# Binder edits against a DUF1508 domain-containing protein

The target is a DUF1508 domain-containing protein from Burkholderiaceae.

Target sequence: MIRRDFFFIELLIEKLDAGLYEWRAEPRGGGAVLVQGNGESIEDCIRGARSILGASDGVELRYDSYCAGTFTGTEINENPALYATKAGDLARYFKAVEASLD

Starting binder sequence: ENDEAYKRNIAQFRLWKKALKKFIRVSRIELRGGHVELTPDERELLSPAKRKMVIEKAETMPLPESFREEKEALIAEAREVLAKVE

Co-folded model of the target and the binder:
């Protein structure tokens, strides 16, 4: 019996400009970029990453340097809009904490 | 071998702690009959809805094992305080 090792990635999404986002997938823990692309929104980036997400056993989703959590690639692919909202809301919250709570 | 990912999560954990510790401090002052002057932004960030969301999100955030006890203790304290103001 051949057992597959768990394949964990980090999906990193960054906004470069209005309507322009970039994303990359890396092995969790570092290493070379596995695949990358661009999108017009966080959701578009998640949809662009569908193949690598579907190949993964676990995904640490990160937008604008903030971790939105660890999820399965399958659950993200089943509802890209939900996870885009989670990532955006969390980043907005922690940016506000950094700016306002001193 | 998660050094870079842990660095980002540790930095995020520090912001998370800042939010919860301020919530706890403000709530304890107000429970003693005191008043804390908060800006509108601070009031929104420390609102009951945001406090609950922050606690729930922190429970799922990956962190090095060395942070687990500190995180769990802070969550317990925040929940105790939240129960008294709700």
């Amino acid at each position: 019996m051949i057992r597959r090792d768990f394949f964990f990635i980090e999906l990193l999404i960054e906004k470069l400009d209005a309507g322009l986002y970039e994303w990359r997938a890396e092995p969790r823990g570092g290493g070379a970029v596995l695949v990358q692309g661009n999108g017009e929104s966080i959701e578009d980036c998640i949809r662009g990453a569908r193949s690598i997400l579907g190949a993964s056993d676990g995904v640490e989703l990160r937008y604008d340097s903030y971790c939105a959590g660890t999820f399965t690639g399958t659950e993200i692919n089943e509802n890209p809009a939900l996870y885009a909202t989670k990532a955006g809301d969390l980043a907005r919250y922690f940016k506000a904490v950094e700016a306002s709570l001193d | 071998e998660n050094d870079e990912a842990y660095k980002r999560n540790i930095a995020q954990f520090r912001l998370w702690k800042k939010a919860l510790k301020k919530f706890i401090r403000v709530s304890r002052i107000e429970l003693r009959g005191g008043h804390v002057e908060l800006t509108p932004d601070e009031r929104e960030l420390l609102s009951p809805a945001k406090r609950k969301m922050v606690i729930e999100k922190a429970e799922t955030m990956p962190l090095p094992e060395s942070f687990r006890e500190e995180k769990e203790a802070l969550i317990a304290e925040a929940r105790e305080v939240l129960a008294k103001v709700e």

All structures and outcomes here are computed predictions, judged at the binding interface rather than measured.

## Design 1: K57N

Against the target, the K57N form is predicted to perform far worse than the baseline, the best design so far, which for now is the starting sequence. Lys57, in the binder's third helix, rests against target Leu90 near the like charge of target Lys86. Asparagine removes that charge but also shortens the side chain. The variant cannot be placed reliably on the target, so the cause is uncertain.

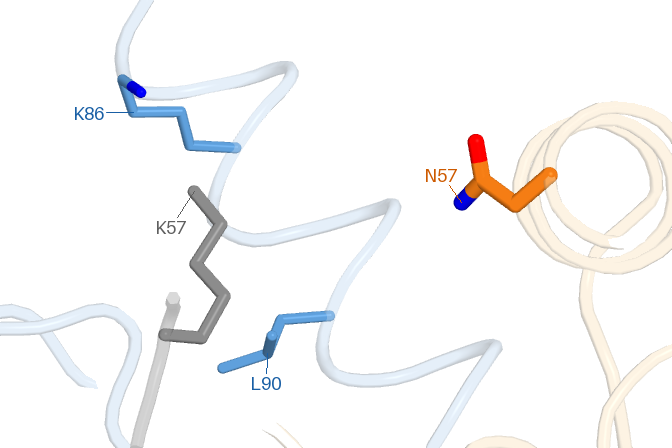
K57N laid onto the baseline pose near target Lys86 and Leu90, with the old side chain gray, the new one orange and target residues blue. Only one of the repeated predictions is pictured each time, with dashes for its possible hydrogen bonds; the description keeps to bonds found in a majority of the models.

## Design 2: K57G

It would seem that K57G leaves predicted affinity far lower. Glycine has no side chain to offer target Leu90 and tends to destabilize helices. Either could matter, but again no dependable binding pose emerges. The binder keeps Lys57.

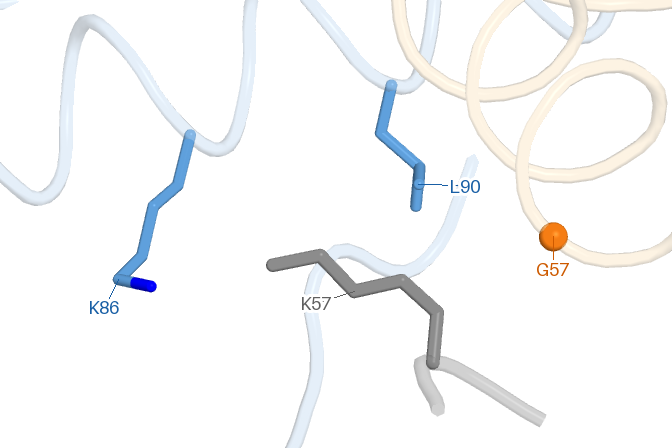
K57G overlaid on the baseline pose, with target Lys86 and Leu90.

## Design 3: L15I

Variant L15I has lower computed affinity than the baseline. Leu15, in the binder's first helix, lies against target Phe94 and Glu98. Isoleucine is equally large but branches closer to the backbone, which may suit this helical site less well. Its pose is too uncertain to assign contacts.

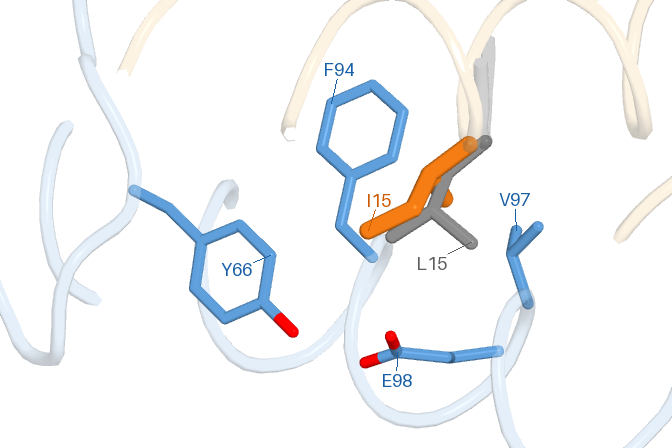
L15I with target Tyr66, Phe94, Val97 and Glu98.

## Design 4: L15V

The L15V form performs worse than the baseline in the prediction. Valine still meets target Phe94 and Glu98 and even adds Val97, so the contacts alone do not explain the drop. Valine and isoleucine both branch at the beta carbon, which suggests that shape or helix preference favors leucine. Binder Leu15 stays.

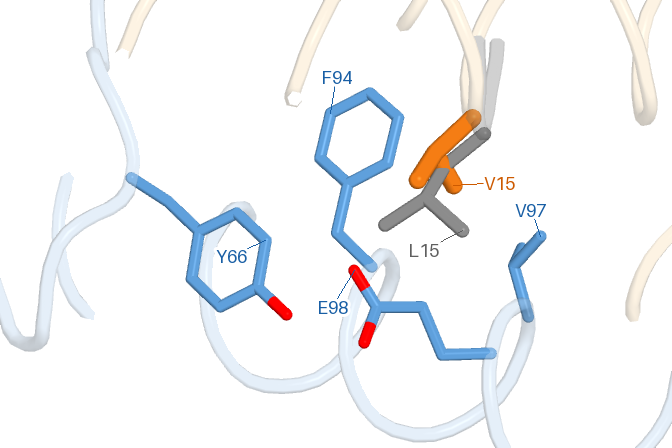
L15V with target Tyr66, Phe94, Val97 and Glu98.

## Design 5: K18V

K18V appears to leave modelled affinity far lower. Lys18, in the binder's first helix, leans on target Leu101 and donates a hydrogen bond to its backbone. A valine side chain cannot make that bond, but with no trustworthy pose for the variant, the loss cannot be pinned on it. The edit is set aside.

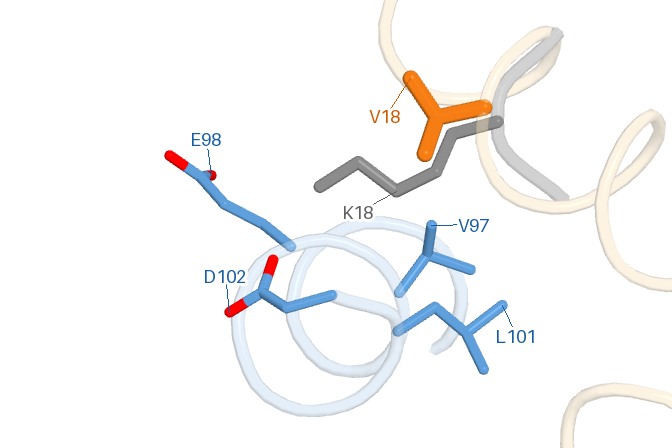
K18V overlaid on the baseline pose, with target Val97, Glu98, Leu101 and Asp102.

## Design 6: R8L

For variant R8L, predicted affinity is far higher than the baseline's. Arg8, in the binder's first helix, forms a salt bridge with target Glu10 but also presses against target Arg62, another positive residue. Leucine gives up the salt bridge and keeps the contact with that arginine. Relief from repulsion probably outweighs the lost ion pair, and the carbon stem of an arginine is a reasonable partner for leucine. R8L enters the baseline.

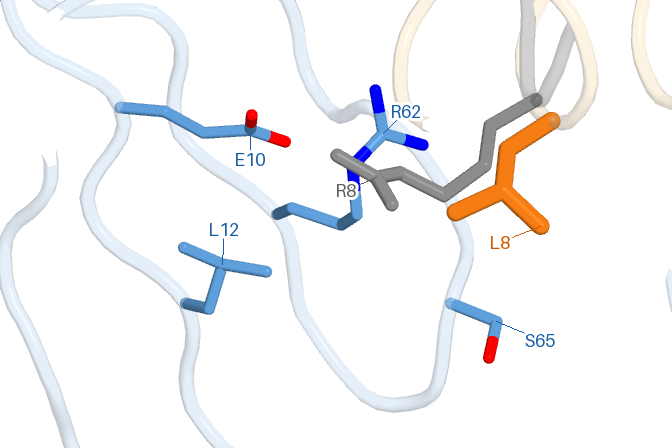
R8L with target Glu10, Leu12, Arg62 and Ser65.

## Design 7: R51I

Against the target, the R51I form is expected to perform better than the baseline. Arg51, in the binder's third helix, has no consistent target contact, and isoleucine only grazes target Tyr93. Elsewhere, binder Leu15 gains contact with target Val97, while binder Lys18 loses its hydrogen bond to target Leu101. The benefit may be indirect, since so faint a touch explains little. R51I is carried forward with R8L.

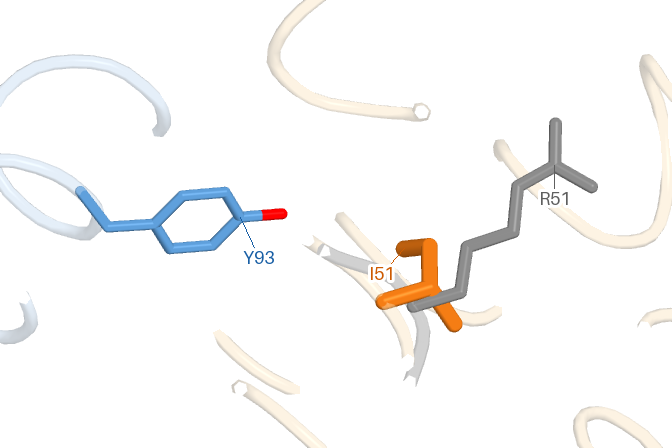
R51I with target Tyr93.

## Design 8: Q12L

It would seem that Q12L leaves computed affinity far lower. Gln12, in the binder's first helix, nestles against target Tyr66, Cys67 and Phe94 and hydrogen-bonds to the backbone of that cysteine. Leucine offers nonpolar surface but no amide for the bond, a plausible cost, although the variant yields no reliable pose to inspect. The baseline is unchanged.

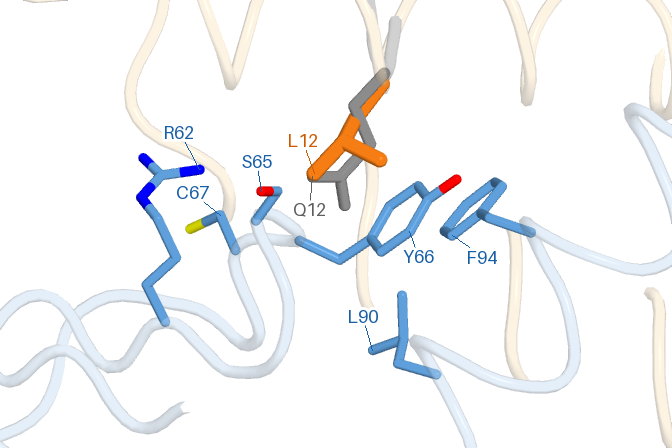
Q12L overlaid on the baseline pose, with target Arg62, Ser65, Tyr66, Cys67, Leu90 and Phe94.

## Design 9: W16V

Variant W16V falls below the baseline in predicted affinity. Trp16, in the binder's first helix, contacts target Phe94, and so does valine. However, binder Gln12 loses its own contact with that ring, even as binder Lys18 regains its bond to target Leu101. The broad tryptophan ring probably supports the local packing better than a small side chain can, and it is retained.

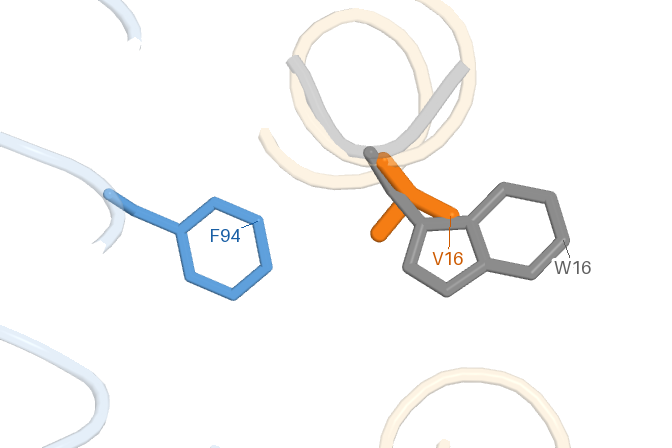
W16V with target Phe94.

## Design 10: Q12M

The Q12M form is predicted to perform far worse than the baseline. Methionine reaches target Tyr66 and Phe94 but loses both the packing and the backbone hydrogen bond at target Cys67. Binder Leu15, Thr60 and Pro62 also lose interactions with target Val97, Thr70 and Glu60, respectively. New bonds from binder Lys18 and Lys57 to the target backbone do not compensate. Both nonpolar replacements thus point to the importance of the glutamine amide, and binder Gln12 stays.

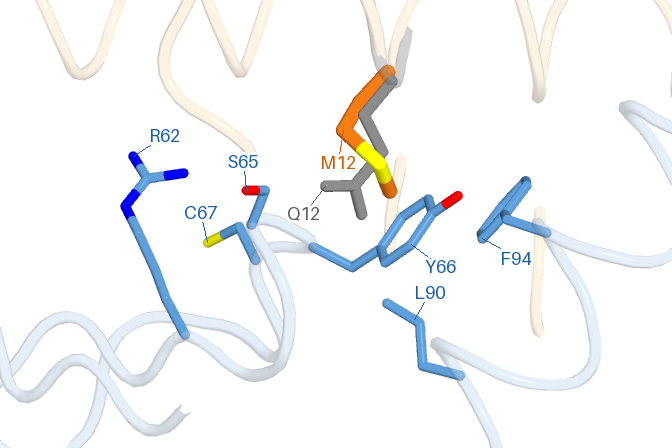
Q12M with target Arg62, Ser65, Tyr66, Cys67, Leu90 and Phe94.

## Design 11: L45N

L45N appears to leave expected affinity far lower. Leu45, in the binder's second helix, covers target Tyr93, Ala96, Val97 and Leu101. Asparagine keeps only the contact with target Tyr93, including a hydrogen bond made by the binder's backbone. A salt bridge appears between binder Glu56 and target Lys86, but it seems a poor trade for covering this hydrophobic patch. The edit is dropped.

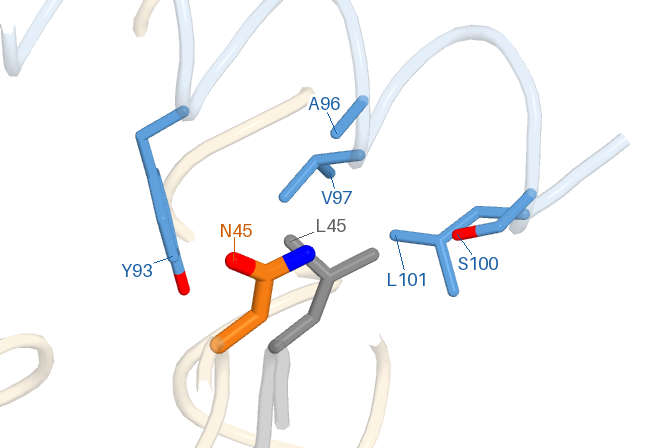
L45N with target Tyr93, Ala96, Val97, Ser100 and Leu101.

## Design 12: I51V

Variant I51V has computed affinity similar to the baseline's. The glancing contact with target Tyr93 disappears, and binder Lys18 recovers its bond to target Leu101. This suggests that the earlier gain at binder position 51 owes more to replacing arginine with a nonpolar residue than to touching the target. The baseline keeps isoleucine.

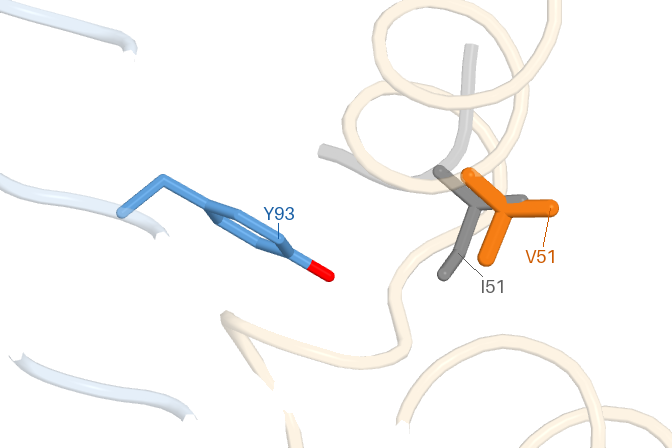
I51V with target Tyr93.

## Design 13: L15P

Against the target, the L15P form performs far worse than the baseline in the prediction. Binder Leu15 now contacts target Phe94, Val97 and Glu98, whereas the proline variant has no convincing placement. Proline lacks the backbone hydrogen that a helix needs, so it probably distorts the first helix as well as removing the leucine's packing. Leucine remains.

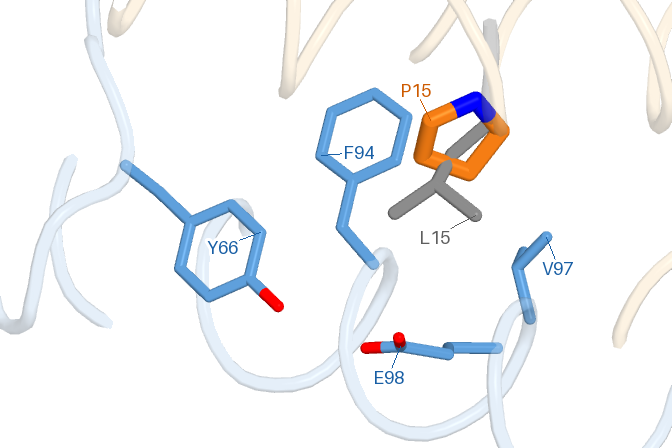
L15P overlaid on the baseline pose, with target Tyr66, Phe94, Val97 and Glu98.

## Design 14: K57N

On a baseline carrying R8L and R51I, it would seem that K57N leaves predicted affinity higher. Asparagine keeps the contact with target Leu90, removes the positive charge near target Lys86, and hydrogen-bonds to the backbone of target Cys67 and Ala68. Its short amide appears well suited to this strand. In addition, binder Glu56 forms a salt bridge with target Lys86, binder Met53 reaches target Leu90, and binder Lys18 bonds to target Leu101 again.

The same edit is strongly unfavorable in the starting sequence. Perhaps the intervening edits settle the binder enough for these hydrogen bonds to form. K57N joins the baseline.

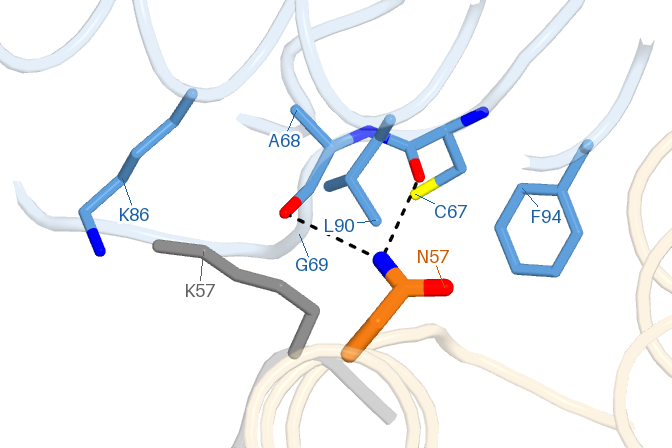
K57N with target Cys67, Ala68, Gly69, Lys86, Leu90 and Phe94.

## Design 15: N9S

For variant N9S, modelled affinity is lower than the baseline's. Asn9, in the binder's first helix, hydrogen-bonds to target Glu60 and Arg62, while serine merely brushes the arginine. Binder Thr60 also loses contact with target Gly69. Serine is polar but probably too short to bridge the two charged partners, so asparagine stays.

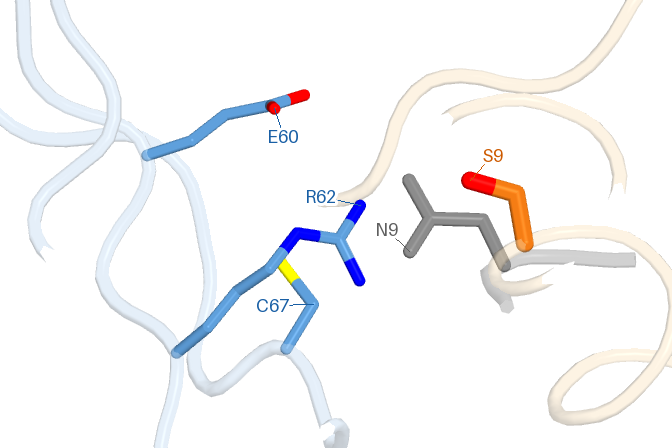
N9S with target Glu60, Arg62 and Cys67.

## Design 16: K18V

The K18V form is now predicted to perform on a par with the baseline. Valine loses the backbone hydrogen bond but still contacts target Leu101 and Asp102, and adds Val97. Binder Arg14 gains a salt bridge with target Asp102, and binder Ala19 and Leu46 reach target Tyr93 and Leu101, respectively, while binder Leu45 loses target Val97. These shifts may offset one another, making an edit that is very costly in the starting sequence tolerable here. The baseline keeps lysine.

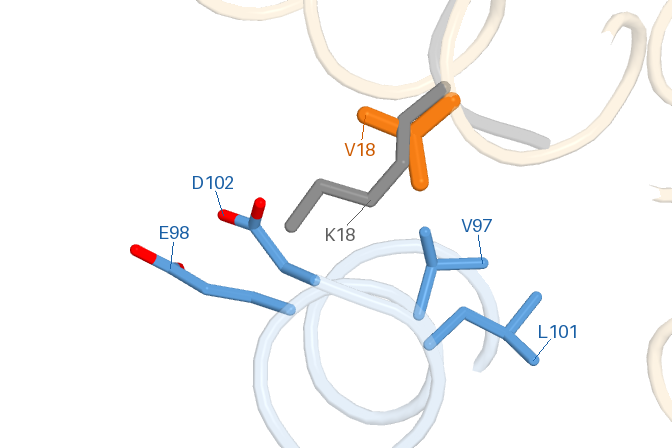
K18V with target Val97, Glu98, Leu101 and Asp102.

## Design 17: K50A

K50A seems to leave computed affinity about where it was. Lys50, in the binder's third helix, sits against target Tyr93, and alanine preserves that contact. The part of the side chain nearest the backbone may therefore be all that is needed. The edit is not carried forward.

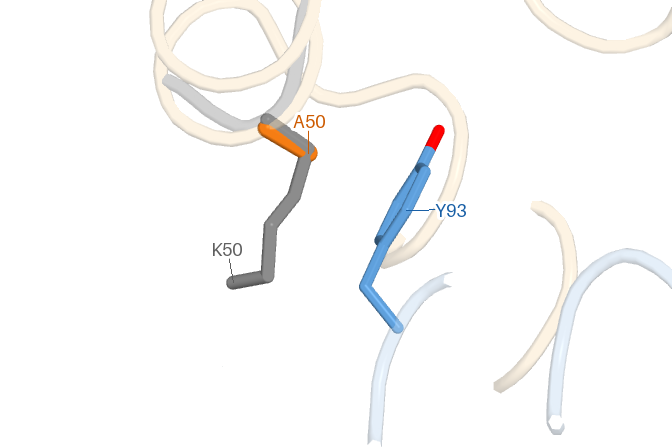
K50A with target Tyr93.

## What this target wants from a binder

The best design overall is Design 14, which combines R8L, R51I and K57N. It ranks far above the start, and its interface is predicted with confidence.

Final binder sequence: ENDEAYKLNIAQFRLWKKALKKFIRVSRIELRGGHVELTPDERELLSPAKIKMVIENAETMPLPESFREEKEALIAEAREVLAKVE

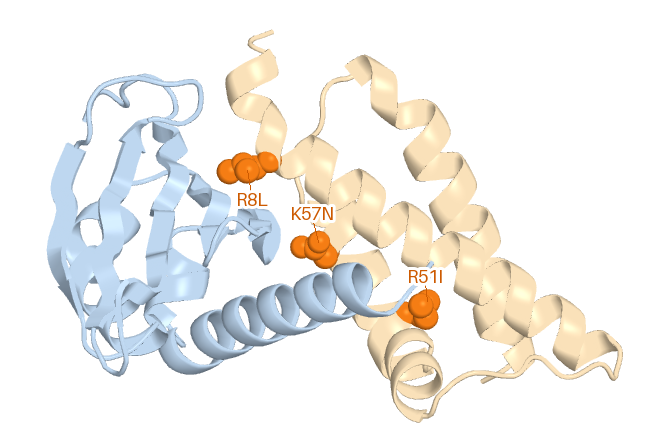
The whole final complex, with the target pale blue, the binder pale orange and the side chains changed by R8L, R51I and K57N as orange spheres.

The predictions favor hydrophobic cover along the target's helical face, from Leu90 to Val97 and on to Leu101. Binder Leu15 and Trp16 meet target Phe94, binder Leu45 spans the patch around target Val97, and binder Met53 and Val54 contact target Tyr93, though those two are untested. Beta-branched residues or proline at binder position 15, valine at 16 and asparagine at 45 all rank lower.

Along the target's strands, the predictions favor amide side chains. Binder Asn9 bonds to target Glu60 and Arg62, binder Gln12 to the backbone of target Cys67, and binder Asn57 to the backbone of target Cys67 and Ala68. Shortening the side chain at position 9 or making position 12 nonpolar is disfavored, and the benefit of asparagine at 57 is seen only with the other two edits present.

Finally, the predictions favor keeping positive charge away from target Arg62 and, in the improved background, Lys86. Leucine suits binder position 8, and either isoleucine or valine suits 51. Once the three edits are in place, binder position 18 tolerates valine and position 50 tolerates alanine.